# Shaping a minibinder for a MORN repeat surface

A tryptophan with tyrosines and phenylalanines nearby marks this site on MORN repeat-containing protein 2, from Bilateria. A 77-residue minibinder meets the target's strands and loops with two helices, a small sheet and a long central loop.

Target sequence: MPGEKHEKKKEKATPEENSGCPLAPVVFMFPNGDRYEGESIVVDGDSVERSGIGTHITSTGIIYQGSWDKDRMNGKGKLEHPSGASYEGDFLNNMFHGQGKYTWPDGSFYEGQFVENRLEGEGTYTDTEGQVWFGTFHYKTAPGLKFKLSMD

Starting binder: MSNKNLTFAEKLEEVANAEKRYPLESMRGDLRDVDVEKGILILIDKKGELAGIAEIPLTPANKAMLEELKKKLEARQ

Modelled complex:
């Protein structure tokens, strides 16, 4: 029977210290219509990258708010899609990786472990009717144990 | 505006395709020019084309950084 608890919560330390020179805050306008507002650094005297807290808004309406390192989404953040989908949680190099919550446009959501954009490990799924199921999740390309989720 | 209901398998696939679904432009570019008085950075990509324009507040710390960046940039020219 699935349906254990999901009370486990861990605080993540943010270990990033960049060796560059901070330029915070900046307003950066991309040629494609994207916009970034937030902290950045200059590395090696002539390269600029997002680093620290900032918001990136794409020309298509995608919004990321959170931590950056080495010009990638790294650490805690929230990523929203115009369809109504969103992810809030840990990022590693632009990928969902660690603890997080993904909400689909229909309002259903998953909370739990992510590995490289995949639901992988312990978590909970809440369907559109509000039923909550606990279990170990696997995407079928991962080796190992079979995914099992019962919804009723 | 209205979304179709996804099967659970389709929901998993949506998440797995996040890189394609959430493309964010890279900010990383090489400095071409620094306007210290306006707090403007002009960046170019590897092809020599505009990567973007950054504006920063002119705090004393940021101004000192911009002056140092401009000197380093001029020394490399």
């Amino acid at each position: 029977m699935p349906g254990e608890k999901h009370e486990k919560k861990k605080e993540k330390a943010t270990p990033e210290e960049n060796s560059g020179c901070p330029l915070a805050p900046v307003v950066f306008m991309f040629p494609n219509g994207d916009r970034y507002e937030g902290e950045s650094i200059v590395v090696d005297g002539d390269s600029v990258e997002r680093s620290g807290i900032g918001t990136h808004i794409t020309s298509t309406g995608i919004i990321y708010q959170g931590s950056w390192d080495k010009d990638r989404m790294n650490g805690k953040g929230k990523l929203e899609h115009p369809s109504g989908a969103s992810y809030e949680g840990d990022f590693l190099n632009n990928m969902f990786h660690g603890q997080g919550k993904y909400t689909w446009p229909d309002g259903s959501f998953y909370e739990g472990q992510f590995v490289e954009n995949r639901l992988e490990g312990e978590g909970t799924y809440t369907d559109t009717e509000g039923q909550v199921w606990f279990g170990t999740f696997h995407y079928k390309t991962a080796p190992g144990l079979k995914f099992k989720l019962s919804m009723d | 505006m209205s979304n179709k209901n996804l099967t659970f398998a389709e929901k998993l696939e949506e998440v797995a395709n996040a890189e394609k679904r959430y493309p964010l432009e890279s900010m990383r570019g090489d400095l071409r020019d620094v306007d210290v008085e306006k707090g403007i950075l002009i960046l170019i990509d590897k092809k020599g084309e505009l990567a973007g324009i950054a504006e920063i507040p002119l705090t004393p710390a940021n101004k000192a950084m911009l002056e140092e960046l401009k000197k380093k940039l001029e020394a490399r020219q």

All structures and outcomes here are computed, so experiments might tell a different story. Each candidate carries substitutions in the binder and is compared with the reference, the best design so far.

## The sheet and central loop

Problem. Binder Leu43, on the second strand, rests against target Phe28 and Val48. Could L43F boost predicted affinity?

Solution. Yes, it likely boosts binding, and this candidate becomes the reference. Phe43 keeps both partners, and its larger ring probably covers this hydrophobic patch more fully.

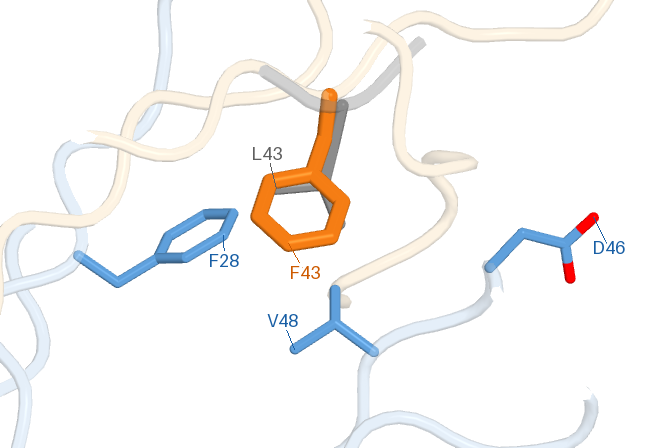
L43F beside target Phe28, Asp46 and Val48, with the old side chain gray, the new one orange and target residues blue. Each close-up shows one of several predicted models, with close polar atoms joined by dashes; the text goes by what most predictions agree on, which may be fewer bonds.

Problem. Binder Met27, in the central loop, nestles among target Phe28, Phe30, Tyr36, Val48, Glu49, Arg50 and Asp71. Will the modelled target be bound less tightly after M27E?

Solution. Yes, less tightly in the model. Glu27 only grazes Phe30 and loses the backbone hydrogen bond to Asp71. A carboxylate presumably suits neither the nonpolar walls nor the acidic neighbours.

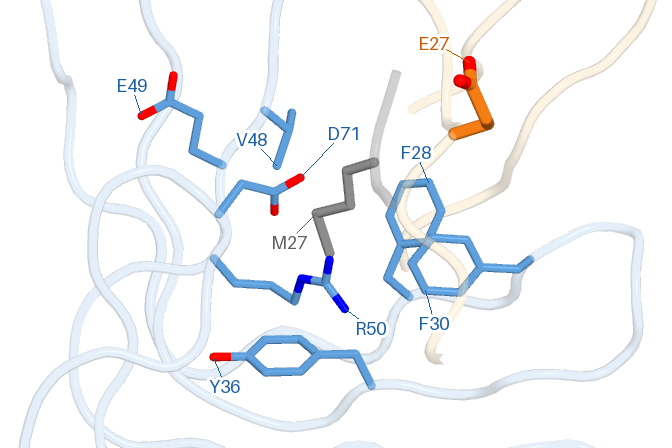
M27E with target Phe28, Phe30, Tyr36 and Val48.

## The first helix and the adjoining loop

Problem. Binder Glu14, in the first helix, hydrogen-bonds to target Tyr102. Does E14R make the predicted association less stable?

Solution. Yes, it is predicted to be less stable. Arg14 merely brushes Tyr102, suggesting that the tyrosine hydroxyl prefers an acceptor here.

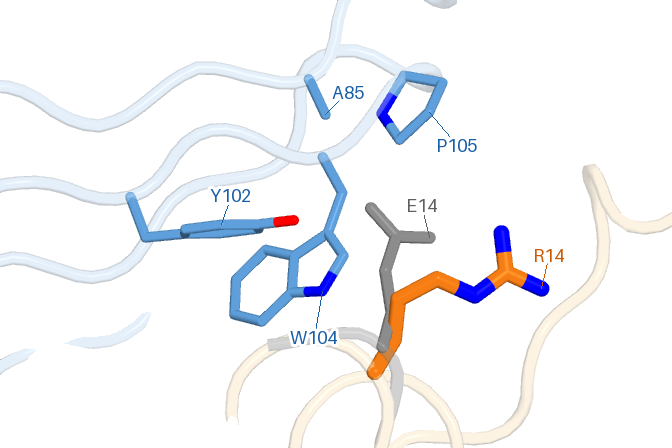
E14R with target Tyr102 and Trp104.

Problem. Binder Leu24, in the loop, lies against target His56, Thr58 and Trp68. Could L24A raise predicted affinity?

Solution. No, it likely reduces binding greatly. Ala24 has no lasting contact, and neighbouring binder Tyr22 and Glu25 each lose a hydrogen bond. Leucine's bulk seems to hold the loop in place.

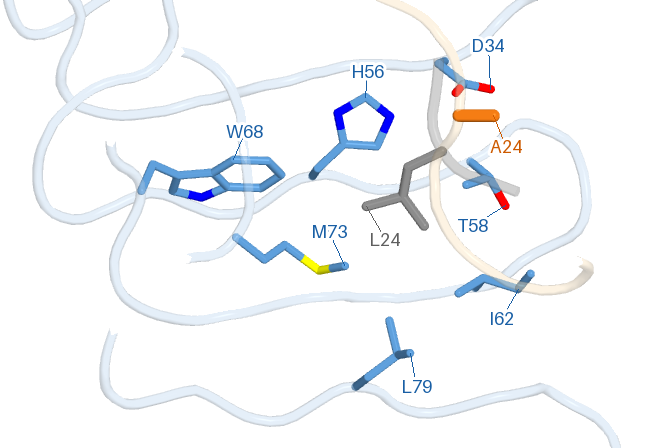
L24A with target His56, Thr58 and Trp68.

Problem. Binder Ala16, in the first helix, skims target Asn117 and Arg118. Loop residue Glu25 touches target Phe30, Asn32 and Asp34, with backbone hydrogen bonds to Asp34 and Arg50. Is a looser hold expected after A16P and E25Q?

Solution. Yes, a much looser one is predicted. Gln25 adds a hydrogen bond to Asn32 and Pro16 meets target Arg118 and Tyr139, but both binder hydrogen bonds to target Tyr102 vanish. Proline may distort the helix, though neither substitution is tested alone.

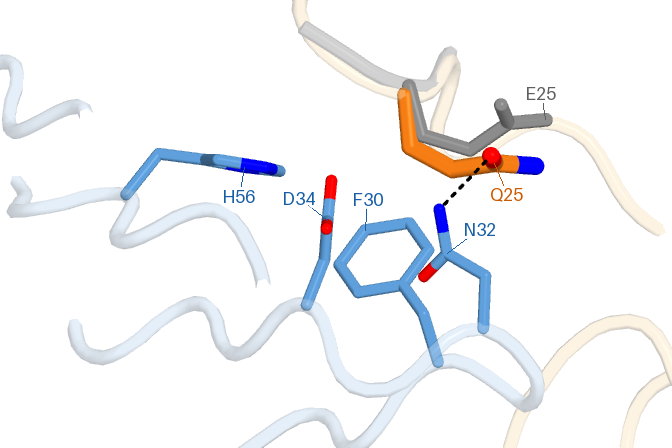
E25Q with target Phe30, Asn32 and Asp34.

Problem. Binder Lys11, in the first helix, lies on target Trp104, forms a salt bridge with Asp106 and hydrogen-bonds to Ser108 and Tyr125. Does K11R destabilize the modelled complex?

Solution. Yes, the computed association is less stable. Arg11 keeps the salt bridge but touches Tyr125 without hydrogen-bonding to it. Lysine's compact ammonium group probably fits this polar cluster better.

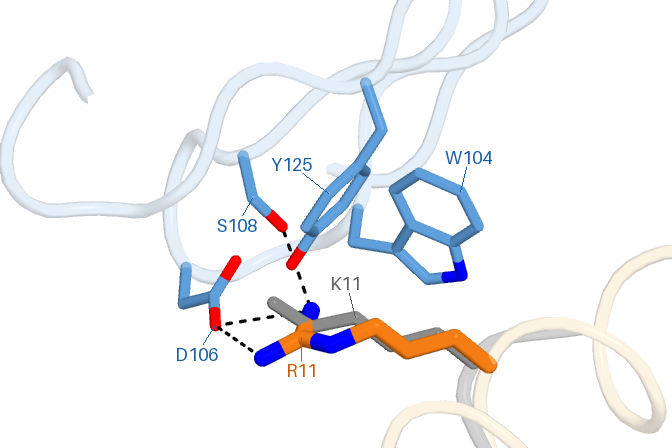
K11R with target Trp104, Asp106, Ser108 and Tyr125.

## Across the sheet, helices and loop

Problem. Binder Phe43 covers target Phe28 and Val48, while Arg76, in the second helix, pairs with target Asp46 and hydrogen-bonds to the Asp44 backbone. Could F43Y with R76V strengthen predicted binding?

Solution. No, predicted binding falls steeply. Tyr43 keeps both partners, whereas Val76 makes no stable contact. The lost salt bridge or a hydroxyl on a hydrophobic patch could be responsible.

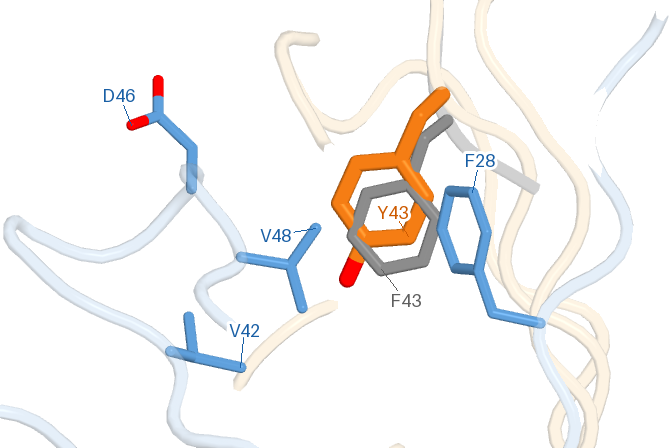
F43Y with target Phe28 and Val48.

Problem. Binder Ala18, in the first helix, sits against target Phe96 and Asn117. Will the modelled grip be weaker after A18E?

Solution. Yes, it is predicted to be far weaker. Glu18 gains a hydrogen bond to target His81, but binder Tyr22 loses its contact with His81 and its hydrogen bond to target Tyr102. The longer, charged side chain apparently crowds its neighbour.

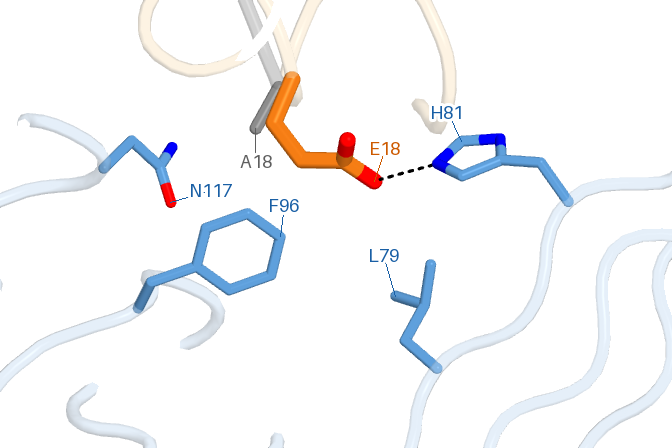
A18E with target His81, Phe96 and Asn117.

Problem. Binder Arg21, ending the first helix, touches target His81 and hydrogen-bonds to Ser83. Leu24 contacts target His56, Thr58 and Trp68. Do R21K and L24M make the predicted association less stable?

Solution. No, computed stability is about the same, and the reference stays. Lys21 keeps His81 but drops the hydrogen bond. Met24 retains all of leucine's partners, so another sizeable hydrophobic residue seems acceptable.

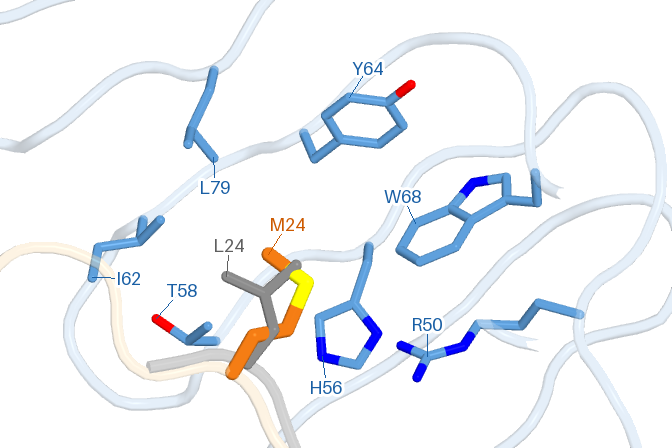
L24M with target His56, Thr58 and Trp68.

Problem. Binder Val15, midway along the first helix, fits among target Phe96, Tyr102, Trp104, Phe114 and Leu119. Could V15L boost predicted affinity?

Solution. No, it likely reduces binding sharply. Leu15 loses Trp104 and Phe114, and binder Glu14 lets go of Tyr102. The pocket appears too snug for leucine's shape.

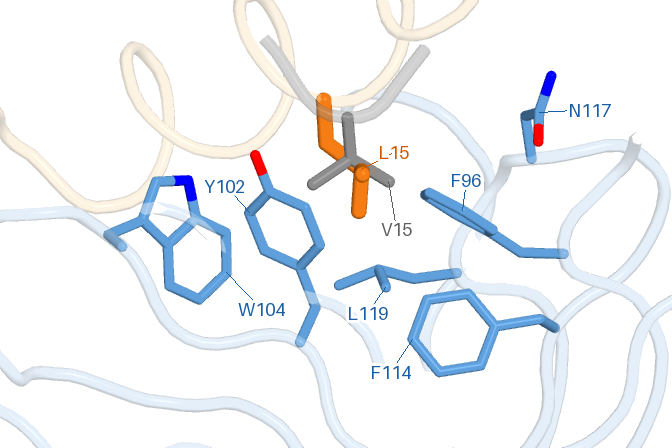
V15L with target Phe96, Tyr102, Trp104, Phe114 and Leu119.

Problem. Binder Lys11 bonds to target Asp106, Ser108 and Tyr125, while Leu24 leans on target His56, Thr58 and Trp68. Is the target expected to be held less tightly after K11M and L24T?

Solution. Yes, far less tightly in the model. Met11 lies on target Trp104 and Tyr125 but cannot form lysine's side-chain bonds, and Thr24, like alanine earlier, finds no regular partner. Both losses plausibly contribute.

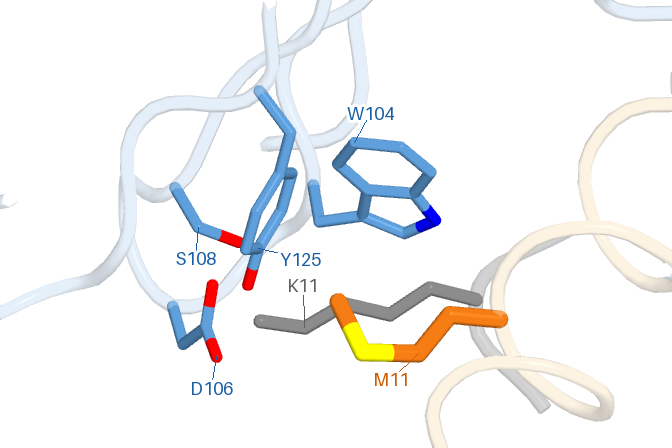
K11M with target Trp104, Asp106, Ser108 and Tyr125.

Problem. In the binder's first helix, Ala9 has no consistent target contact and Ala18 touches target Phe96 and Asn117. Do A9E and A18P lower the complex's predicted stability?

Solution. Yes, the modelled association becomes much less stable. Glu9 just reaches target Lys140, and Pro18 keeps alanine's partners. These contacts explain little; proline, lacking a backbone NH, may disturb the helix, but its effect is not isolated.

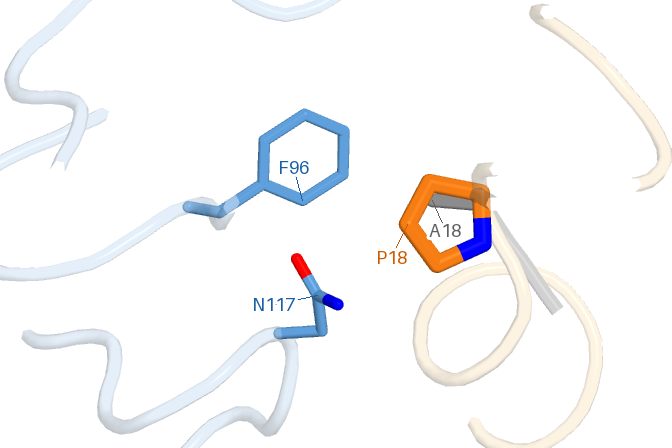
A18P with target Phe96 and Asn117.

Problem. Binder Glu19, in the first helix, only grazes target Asn117. Could E19H improve predicted binding?

Solution. No, it likely reduces binding. His19 touches Asn117 just as lightly, while binder Leu24 trades target Thr58 for Met73. The contacts offer no clear reason.

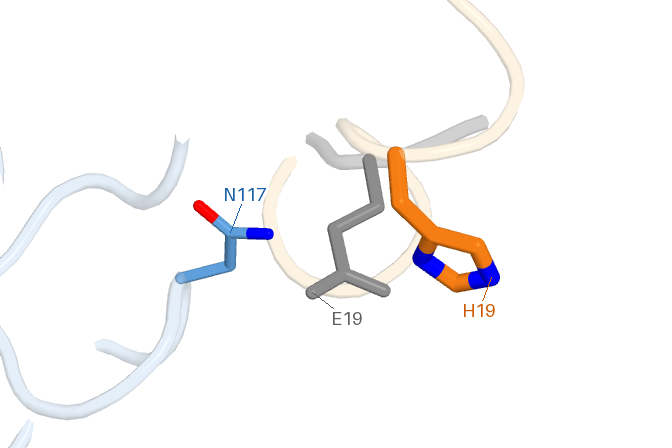
E19H with target Asn117.

## The loops and margins

Problem. Binder Glu25 lies along target Phe30, Asn32 and Asp34, and Leu50, in another loop, brushes target Pro31. Will the modelled target be bound less tightly after E25W and L50Y?

Solution. Yes, predicted binding is much weaker. Both new rings press on Pro31, but binder Val15 loses target Phe114 and Leu24 loses target Thr58. The combined bulk may shift the binder's seating.

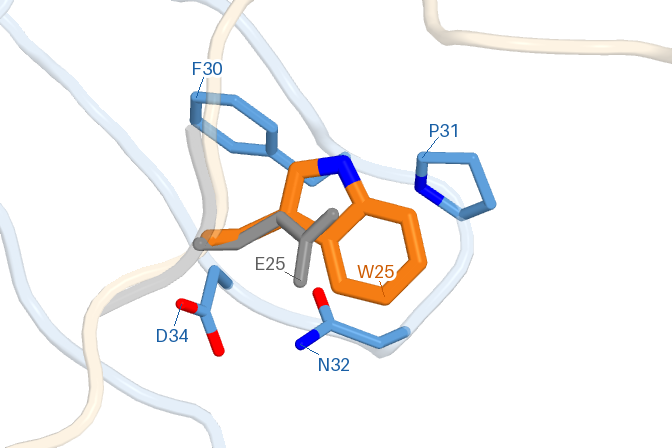
E25W with target Phe30, Pro31, Asn32 and Asp34.

Problem. Binder Leu50 skims target Pro31, and Ile53, on the third strand, shares a backbone hydrogen bond with target Met29. Do L50K and I53P make the predicted association less stable?

Solution. Yes, far less stable in the model. Lys50 has no persistent contact, and Pro53 hardly reaches Met29. Proline cannot donate a backbone hydrogen bond, making broken strand pairing a plausible cause, though L50K may contribute.

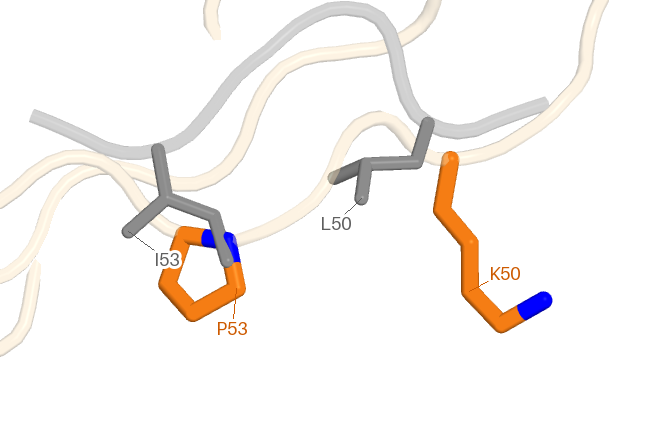
I53P and L50K, with the old binder laid onto the new pose and no target residue close enough to draw.

Problem. Binder Arg21 contacts target His81 and Ser83, while Glu68, in the second helix, has no regular target partner. Could R21L with E68I boost predicted affinity?

Solution. Yes, they likely boost binding, and this candidate becomes the reference. Leu21 keeps His81 without the Ser83 hydrogen bond, Ile68 makes no lasting contact, and binder Tyr22 now also rests on target Tyr102. Better local packing may help, but the credit cannot be divided.

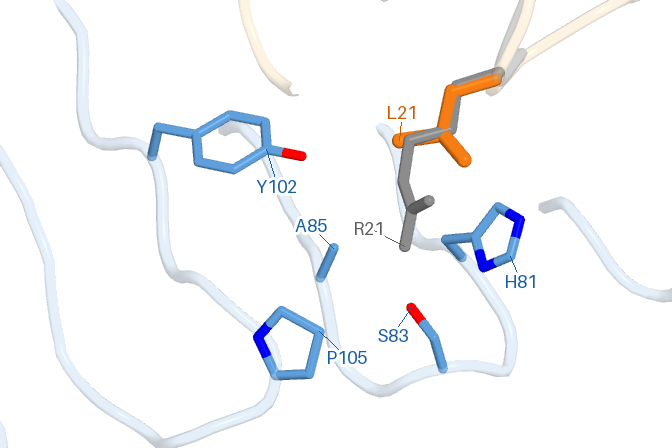
R21L with target His81, Ser83 and Tyr102.

Problem. Binder Asp30, on the first strand, sits against the like charge of target Asp46. Ala61, in the second helix, has no stable target contact. Is a looser hold expected after D30R and A61K?

Solution. No, a tighter one is predicted, and this candidate becomes the reference. Arg30 forms a salt bridge with Asp46, while Lys61 finds no partner. Turning repulsion into attraction is the likeliest reason, although D30R is never tested alone.

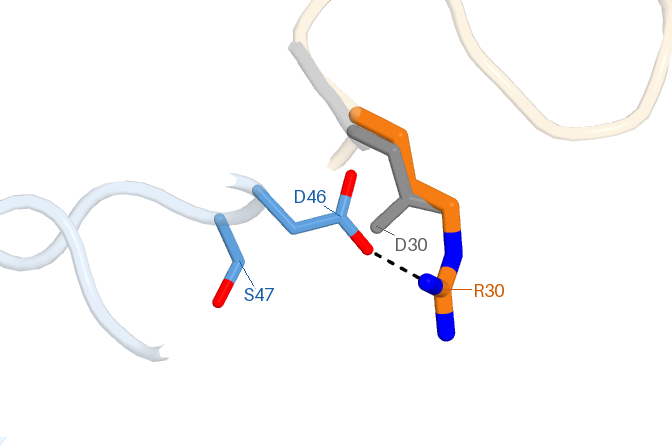
D30R with target Asp46 and Ser47.

Problem. Binder Glu19 still only brushes target Asn117. Does E19D make the modelled association less stable?

Solution. No, predicted stability is about the same, so the reference stays. Asp19 keeps the faint contact, and retaining the negative charge may explain why it fares better than histidine.

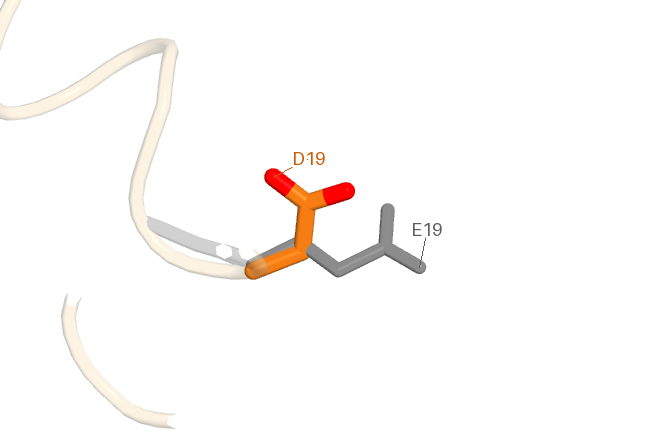
E19D, with no target residue close enough to draw.

## The whole interface

The best design carries R21L, D30R, L43F, A61K and E68I. It is predicted to bind far better than the starting design, with a confidently modelled interface.

Final binder: MSNKNLTFAEKLEEVANAEKLYPLESMRGRLRDVDVEKGILIFIDKKGELAGIAEIPLTPKNKAMLEILKKKLEARQ

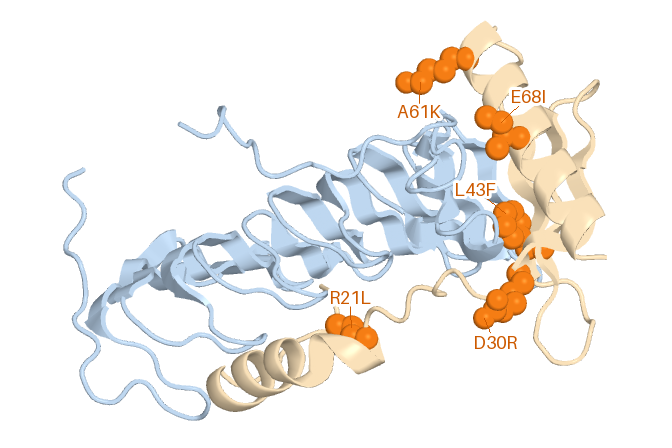
The final complex, with the target pale blue, the binder pale orange and side chains that differ from the start as orange spheres.

Along the binder's first helix, the predictions favor lysine at 11 for target Asp106, Ser108 and Tyr125, an acceptor at 14 for Tyr102, compact valine at 15 in the aromatic pocket, and small alanine at 18 against Phe96.

In the central loop, they favor a sizeable hydrophobic residue at 24, methionine at 27, and keeping Tyr22 against target His81 and Tyr102. In the sheet, they favor phenylalanine at 43 over target Phe28 and Val48, and an intact backbone bond from 53 to target Met29. Arginine at 30, facing target Asp46, and leucine at 21 also look favorable, though each is seen only with a second substitution.

The predictions argue against acidic residues at 18 and 27, larger side chains at 11 and 15, a short one at 24, and histidine at 19. Less certainly, they discourage prolines in the first helix or pairing strand, bulky rings at 25 and 50 together, and removing Arg76.